# Substitutions in a minibinder against the flavin reductase RutF

The surface this binder covers combines the end of a helix, several strands and the loops beside them. It offers exposed backbone groups, scattered charges and patches of nonpolar side chains. It belongs to RutF, an NADH-FMN oxidoreductase of the flavin reductase (DIM6/NTAB) family from Actinomycetes, and the sequence shown may be one domain of that protein.

Target sequence: MTRQLDSIASERFRDLMSTFPSGVAVVTTEGRRGVPCGMTVSSLCSLSLEPALLLVSLRRGSETLEEVRHAGVFAVNLLHQDGREAAIVFSSPLPSRFGAVIWATTPVWSLPALPEHAHTTMECAVDNVVGAGDHTLVIGKVVGATAWRPEAAPLLYGLRRYESWPE

Starting binder, 79 residues: MREFLELIKRLSKDKDVNIREYENKIRATVYSPDGGQKTLQVQKVGDGIKVAYYTKKEPLHAEVDKEEAKELIKRFFSQ

Computed backbone of the complex, before any changes:
Amino acid sequence: MTRQLDSIASERFRDLMSTFPSGVAVVTTEGRRGVPCGMTVSSLCSLSLEPALLLVSLRRGSETLEEVRHAGVFAVNLLHQDGREAAIVFSSPLPSRFGAVIWATTPVWSLPALPEHAHTTMECAVDNVVGAGDHTLVIGKVVGATAWRPEAAPLLYGLRRYESWPE
Amino acid sequence: MREFLELIKRLSKDKDVNIREYENKIRATVYSPDGGQKTLQVQKVGDGIKVAYYTKKEPLHAEVDKEEAKELIKRFFSQ
């Protein structure tokens, strides 16, 4: 019996996953001394209805992951189809991401949110975190939501491109 | 707000807690040995106090007076 198990190459795995389209979100929180921080994610899914739980996957070593762990709360800004600018800003190495967008604070945790680019912002309390490879899974209890543009179509990501919701 | 900070510090004794102070609000995160966590926020809003937490036993988000805020803080740490 021969054992020939090896991990798939990273570039091939990325290519395969690019054929599985997703929505786009920006995870935001309040950092130390009140400095807002955030990063673009597409690794978000619903986890539980009762209680209402979601999960997001954040890269190890990111400032946003560090601040989410320490703050214990975060927001998920669900981007609408005209929100591509925020997706690009919050995935880029810009020194002041929040200087490039209009932002507001949320009602429950007073967290930064993106009213111009998100159709909805959900507020979460961190329930648990789980390390996994080069990422950390953050499980959040959804405690509130603010609708900015509830009728707007979502921003999509797939085939390594941002797209609008098809008619 | 100072008296809420002192209460939180006292209730945090012998627990794994991260306390952050902001202008007019305090966040405290309690870490459990099993890897879970819970977070309390206490914030001055006008003449009242906003208290928010989400624990396995209860969610809470309320604007209350000072005495009720102290009771809610104690309840958070007792869970």

All structures and binding outcomes here are computed rather than measured. Each design is made from the best one so far, called the reference, and compared with it. Substituted residues always belong to the binder, and the partners they contact belong to the target.

## Tyr22 to Met

Tyr22, on the binder's first strand, rests against the target's Glu30. The variant's predicted grip on the target is looser than before. Methionine still reaches Glu30, so the contacts do not explain the loss, though a flat ring may suit this spot better than a flexible chain. Tyr22 stays.

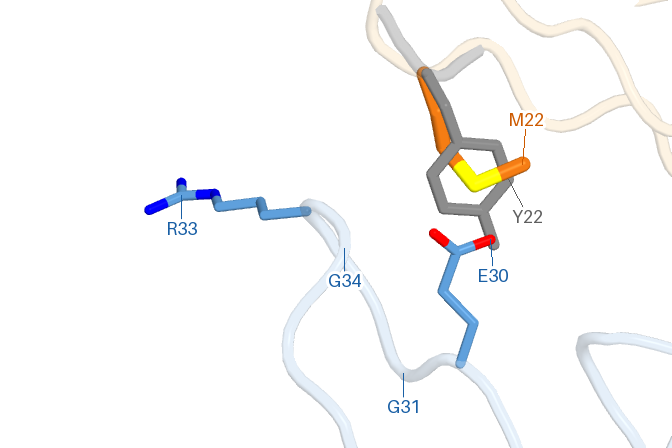
Tyr22 to Met beside target Glu30, Gly31, Arg33 and Gly34, with the old side chain gray, the new one orange and the target's residues blue. Only one of the repeated predictions is pictured each time, with dashes for its possible hydrogen bonds; a bond that most other predictions lack is treated as absent in the text.

## Asn18 to Arg and Gln41 to Lys

Asn18, on the first strand, hydrogen-bonds to the backbone of target His70. Gln41, on the third, bonds to the backbone of Val108 and Trp109 and lies against the tryptophan. Following these substitutions, the complex is predicted to be less stable.

Arg18 touches His70 without the backbone bond, while Lys41 trades the Trp109 bond for one to Ser110. Amides, which both donate and accept hydrogen bonds, may fit these sites better, but the effects cannot be separated. Neither substitution is kept.

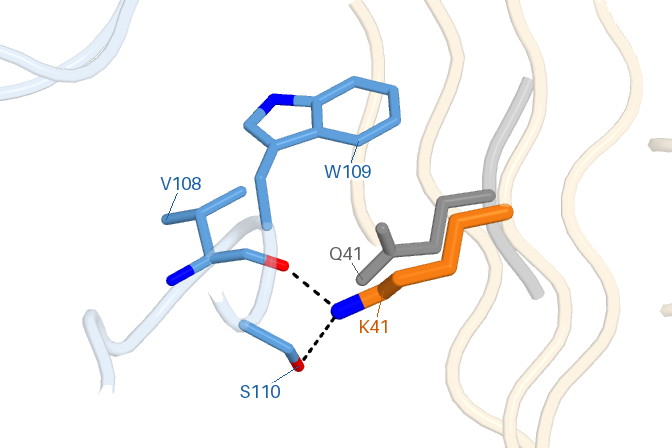
Gln41 to Lys, with target Val108, Trp109 and Ser110.

## Arg27 to Gln and Lys50 to Arg

Arg27, on the second strand, forms a salt bridge with target Glu30, contacts Val73 and bonds to the backbone of Trp109. Lys50, on the fourth, bonds to the backbone of Pro107. Modelled with the target, the variant appears a much weaker binder.

Gln27 touches only Ala71, and Arg50 just grazes Pro107. Losing the reach and charge of Arg27 is a plausible cause, although position 50 may share the blame. The reference stands.

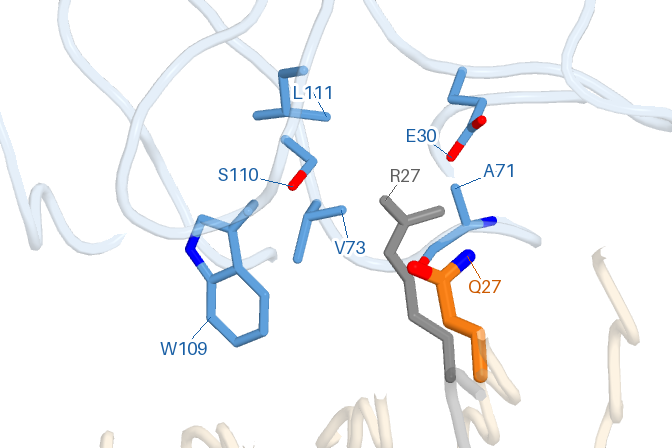
Arg27 to Gln, with target Glu30, Ala71, Val73 and Trp109.

## Thr39 to Trp

Thr39, on the third strand, sits against target Gly72 and Val73 and bonds to the Gly72 backbone. Of the reference and the variant, the better predicted binder is the reference, by a wide margin. The variant finds no reliable placement on the target. An indole ring probably cannot fit where the strand runs so close to the target's backbone, and it is dropped.

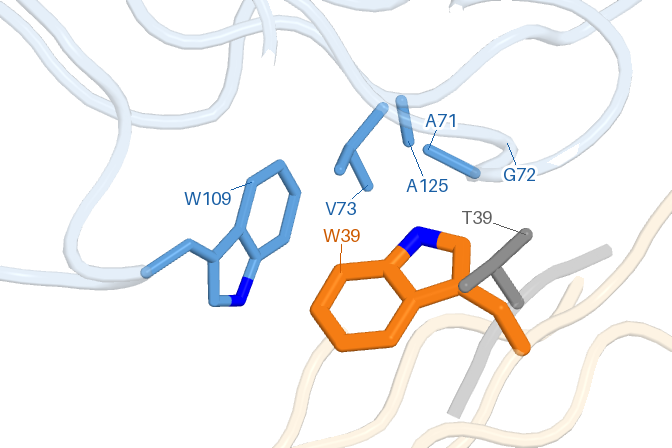
Thr39 to Trp, with target Ala71, Gly72, Val73, Trp109 and Ala125.

## Tyr22 to Phe and Ala52 to Glu

Tyr22 contacts target Glu30, and Ala52, on the fourth strand, lies against Trp109. With these substitutions, the modelled association deteriorates sharply.

Phe22 keeps Glu30 and adds Gly34. Glu52 presses a carboxylate against the nonpolar Val108 and Trp109, and the binder's Gln41 and Gln43 lose their bonds to Val108 and Ser110. The cost of shielding that charge from water is the likelier explanation, but the pairing leaves this unproven. Both are discarded.

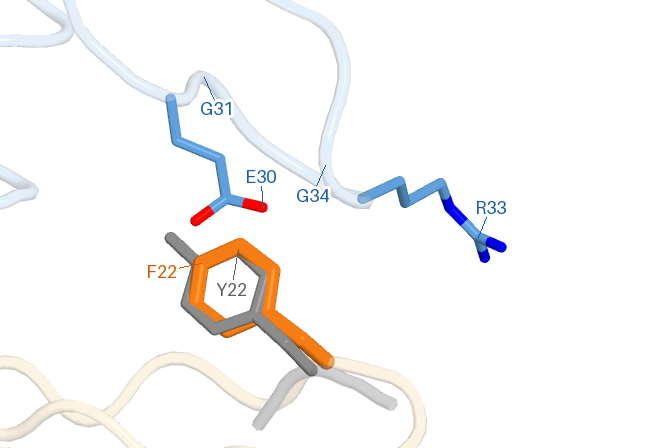
Tyr22 to Phe, with target Glu30, Gly31, Arg33 and Gly34.

## Tyr54 to Gln

Tyr54, on the fourth strand, lies against target Lys141 and Val143. The predicted interaction is essentially unaffected. Glutamine retains Lys141 and loses Val143, suggesting that the ring adds little in this arrangement. With nothing gained, Tyr54 remains.

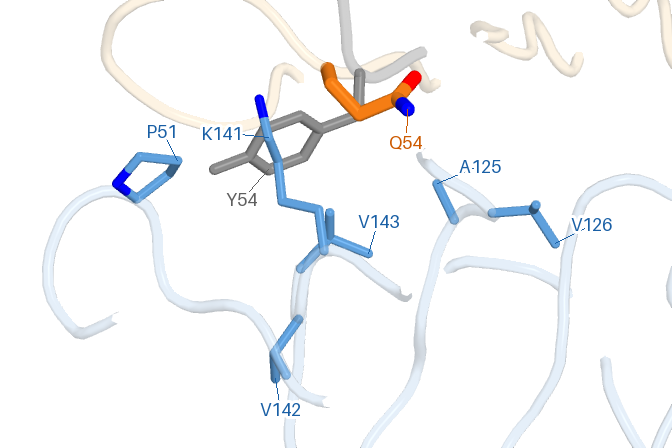
Tyr54 to Gln, with target Ala125, Val126, Lys141 and Val143.

## Gln37 to Ala and Thr39 to Ser

Gln37, on the third strand, touches target Val126 and pairs backbone to backbone with Asp127. Nearby Thr39 bonds to Gly72 and contacts Gly72 and Val73. The variant's predicted grip is tighter than before.

Ala37 preserves the contacts of glutamine, and Ser39 simply rests on Gly72. The binder's Thr29 gains bonds to the backbone of His70 and Ala71. Smaller side chains may let the sheet settle closer, though neither can be credited alone. This design becomes the reference.

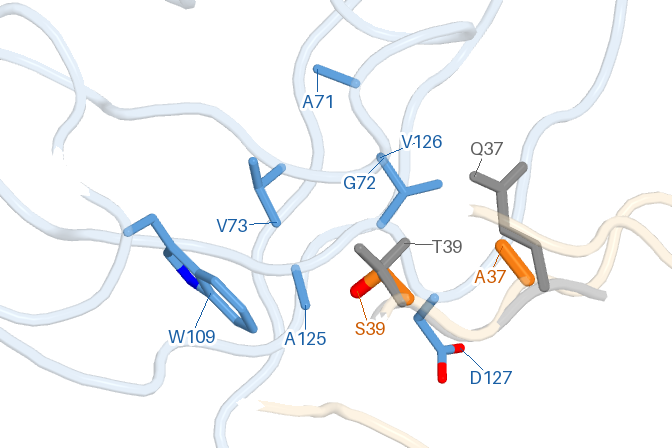
Gln37 to Ala and Thr39 to Ser, with target Gly72, Val73, Val126 and Asp127.

## Lys50 to Tyr and Lys56 to Asn

In this reference, Lys50 bonds to the backbone of target Pro107 and Val108. Lys56, in a loop, makes a salt bridge and a backbone hydrogen bond with Asp127. Following the substitutions, the modelled complex is less stable.

Tyr50 engages Val108 but not Pro107, and Asn56 hardly reaches Asp127. Either loss could matter, since lysine supplies both length and a charged hydrogen-bond donor. Both lysines stay.

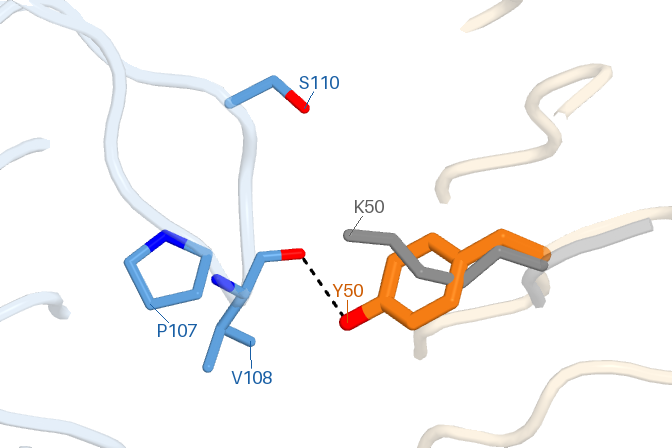
Lys50 to Tyr, with target Pro107, Val108 and Ser110.

## Ser39 to Leu

Ser39 rests on target Gly72. The leucine variant appears in the model to be a far weaker binder, with no trustworthy bound arrangement. Together with the tryptophan result, this suggests room only for a small side chain, perhaps preferably one with a hydroxyl. Serine is retained.

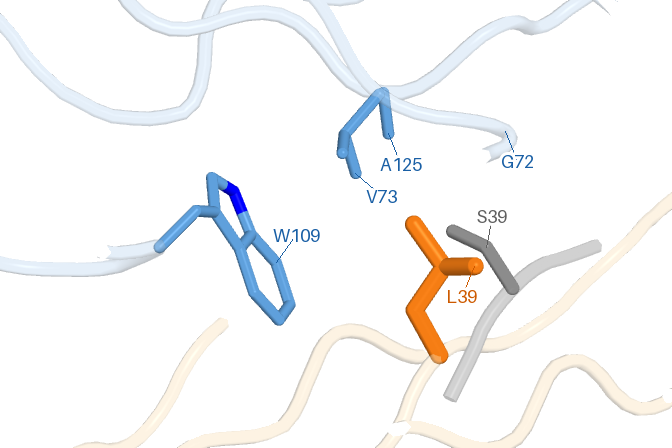
Ser39 to Leu, with target Gly72, Val73, Trp109 and Ala125.

## Lys25 to Gln and Asp34 to Gln

Lys25, on the second strand, forms a salt bridge with target Glu30. Asp34, in a loop, only brushes Asn128 and Val129. Of the two designs, the reference is by far the better predicted binder.

The variant cannot be placed with confidence. Removing a partner of Glu30 may be responsible, but Asp34 could also help shape its own loop. Neither substitution goes forward.

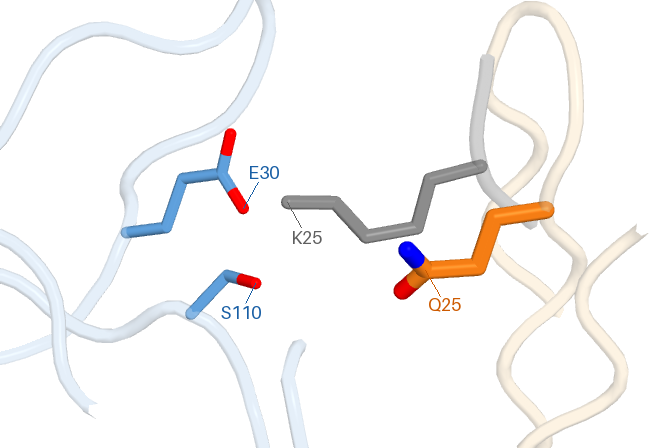
Lys25 to Gln, with target Glu30 and Ser110.

## Tyr54 to Gln, with Ala37 and Ser39 present

Tyr54 now lies against target Ala125, Asp127 and Lys141, and hydrogen-bonds to Asp127. With glutamine here, the predicted association deteriorates.

Gln54 touches Trp109, Ala125 and Lys141 but loses Asp127. The same substitution was neutral when the tyrosine had no bond to Asp127, so a residue's value seems to depend on how the surrounding interface positions it. Tyr54 stays.

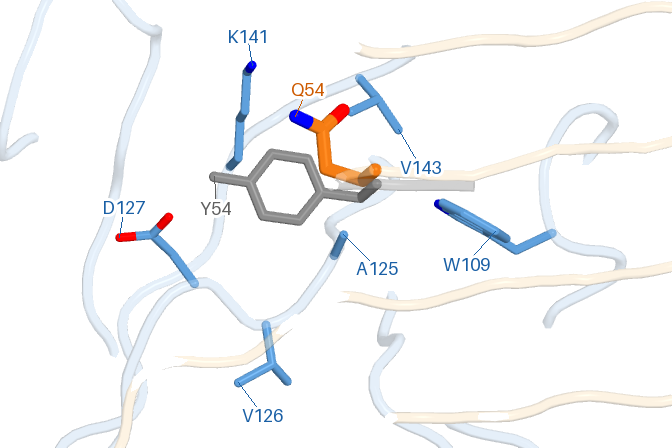
Tyr54 to Gln, with target Trp109, Ala125, Asp127 and Lys141.

## Ala37 to Tyr

Ala37 touches target Val126 and pairs with the Asp127 backbone. The predicted interaction benefits from the substitution.

Tyrosine keeps both contacts and extends across Arg69, Gly72 and Val129, while the binder's Tyr31 gives up its packing against Arg69 and Val129. Ser39 also gains a bond to the Gly72 backbone. Position 37 apparently has room for a large side chain that covers the valines. This design becomes the reference.

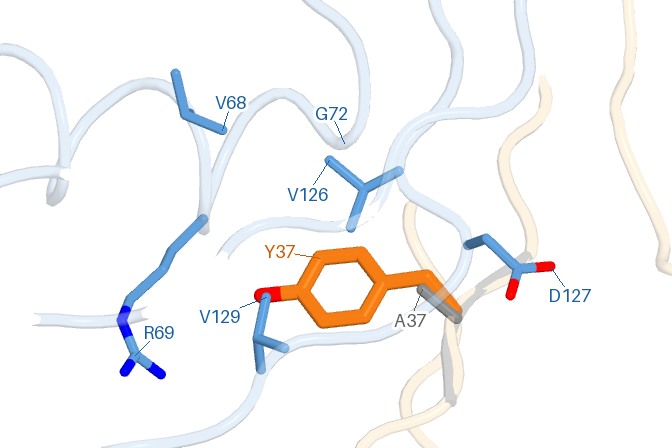
Ala37 to Tyr, with target Arg69, Gly72, Val126, Asp127 and Val129.

## Gln43 to Glu

Gln43, on the third strand, hydrogen-bonds to target Ser110. The variant's computed grip is no tighter or looser than before. Glutamate keeps the bond, probably because either side chain can accept it from the serine hydroxyl. Gln43 is retained.

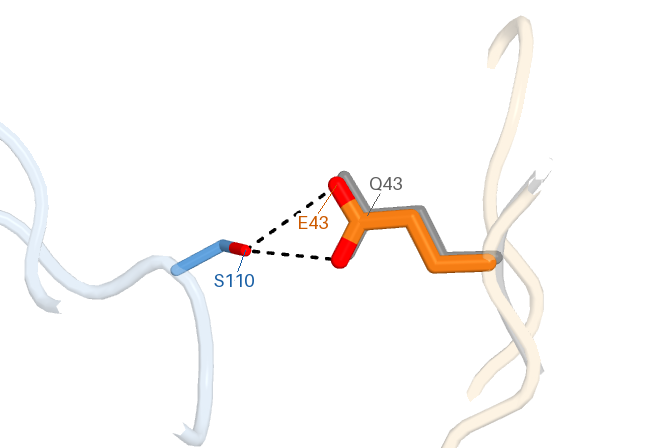
Gln43 to Glu, with target Ser110.

## Tyr37 to Glu

Tyr37 covers target Arg69, Gly72, Val126 and Val129. Following the substitution, the complex is predicted to be less stable.

Glu37 keeps Val126 and the backbone pairing, and forms a salt bridge with Arg69, but loses Gly72 and Val129. The new charge pair seemingly fails to repay the lost nonpolar coverage. Tyrosine stays.

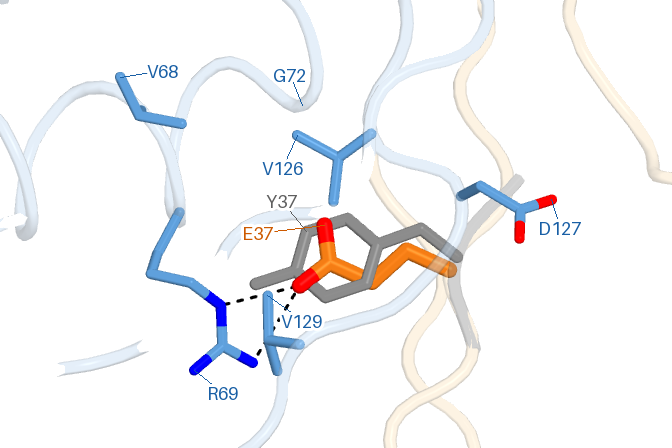
Tyr37 to Glu, with target Arg69, Gly72, Val126, Asp127 and Val129.

## Tyr53 to Phe

Tyr53, on the fourth strand, makes only glancing contact with target Trp109. Modelled with the target, the variant seems no different as a binder. Phenylalanine is just as peripheral, so the hydroxyl probably contributes little to the interface. The reference is unchanged.

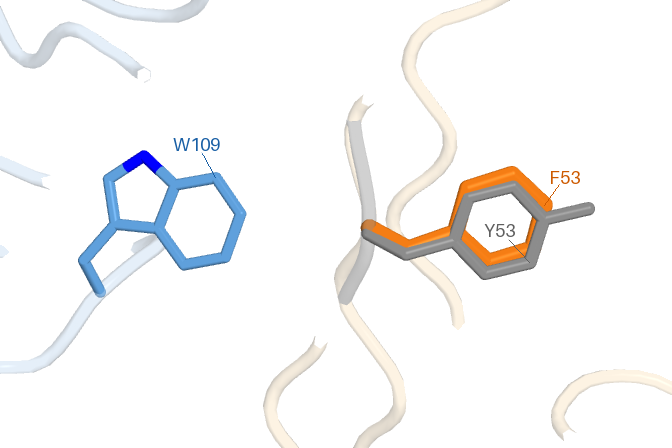
Tyr53 to Phe, with target Trp109.

## Tyr37 to Leu

Tyr37 spans the target from Arg69 and Gly72 to Val126 and Val129. Of the reference and the variant, neither is clearly the better predicted binder.

Leucine gives up Arg69 and Gly72 but holds both valines and the backbone pairing. Since alanine and glutamate miss Val129 and fare worse than tyrosine, covering both valines seems to matter more than aromaticity. Tyr37 remains.

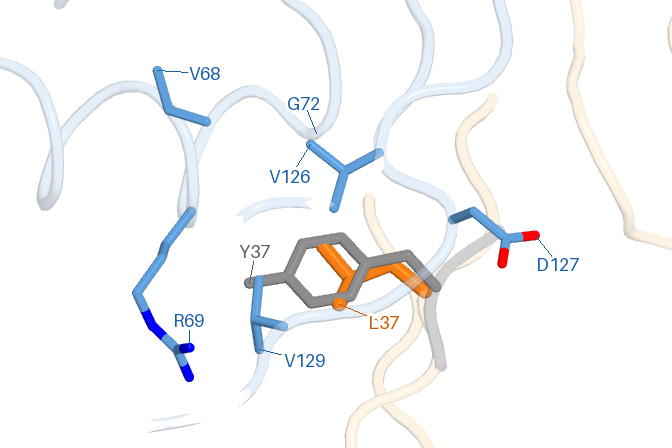
Tyr37 to Leu, with target Arg69, Gly72, Val126, Asp127 and Val129.

## Ala52 to Ile and Tyr53 to His

Ala52 lies against target Trp109, which Tyr53 only skims. With these substitutions, the predicted association deteriorates greatly, and no dependable complex emerges.

Isoleucine may crowd Trp109, consistent with the poor result for the design carrying Glu52. Histidine could instead disturb the binder's own sheet, and position 52 is never changed alone. Both are rejected.

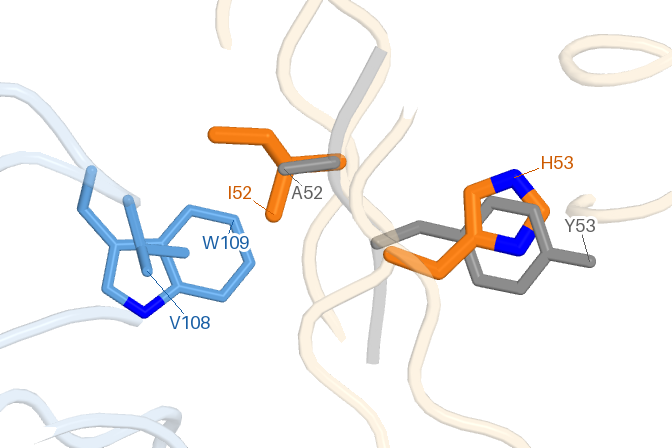
Ala52 to Ile and Tyr53 to His laid onto the reference's pose, with target Val108 and Trp109.

## The resulting design

The best design overall differs from the start by Gln37 to Tyr and Thr39 to Ser. It is predicted to bind better than the starting binder, and its interface is modelled with confidence.

Final sequence: MREFLELIKRLSKDKDVNIREYENKIRATVYSPDGGYKSLQVQKVGDGIKVAYYTKKEPLHAEVDKEEAKELIKRFFSQ

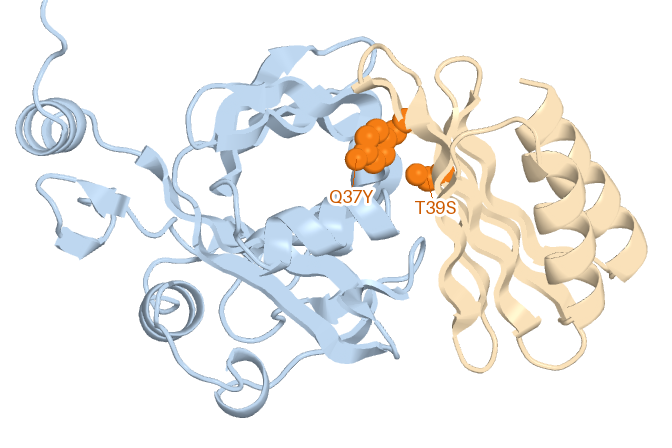
The whole final complex, with the target pale blue, the binder pale orange and the side chains that differ from the start as orange spheres.

## What this target wants from a binder

The predictions favor a sheet whose third strand pairs with the target's backbone at Asp127 and Val129. On that strand, binder position 37 does best with a sizeable hydrophobic side chain, tyrosine or leucine, covering target Val126 and Val129. Position 39 needs a small one, such as serine, against target Gly72.

Around this centre, the predictions favor keeping the binder's Tyr22 beside target Glu30 and its Tyr54 bonded to target Asp127. Paired substitutions give less certain support to the binder's Lys25 and Arg27 facing Glu30, Lys56 facing Asp127, Ala52 against Trp109, and Asn18, Gln41 and Lys50 bonding to exposed target backbone. Binder position 43 tolerates glutamate, and position 53 phenylalanine.

The models argue against bulk at position 39, glutamate at 37 and, more tentatively, larger or charged residues at 52 and removal of the positive charges that face the target's acidic residues.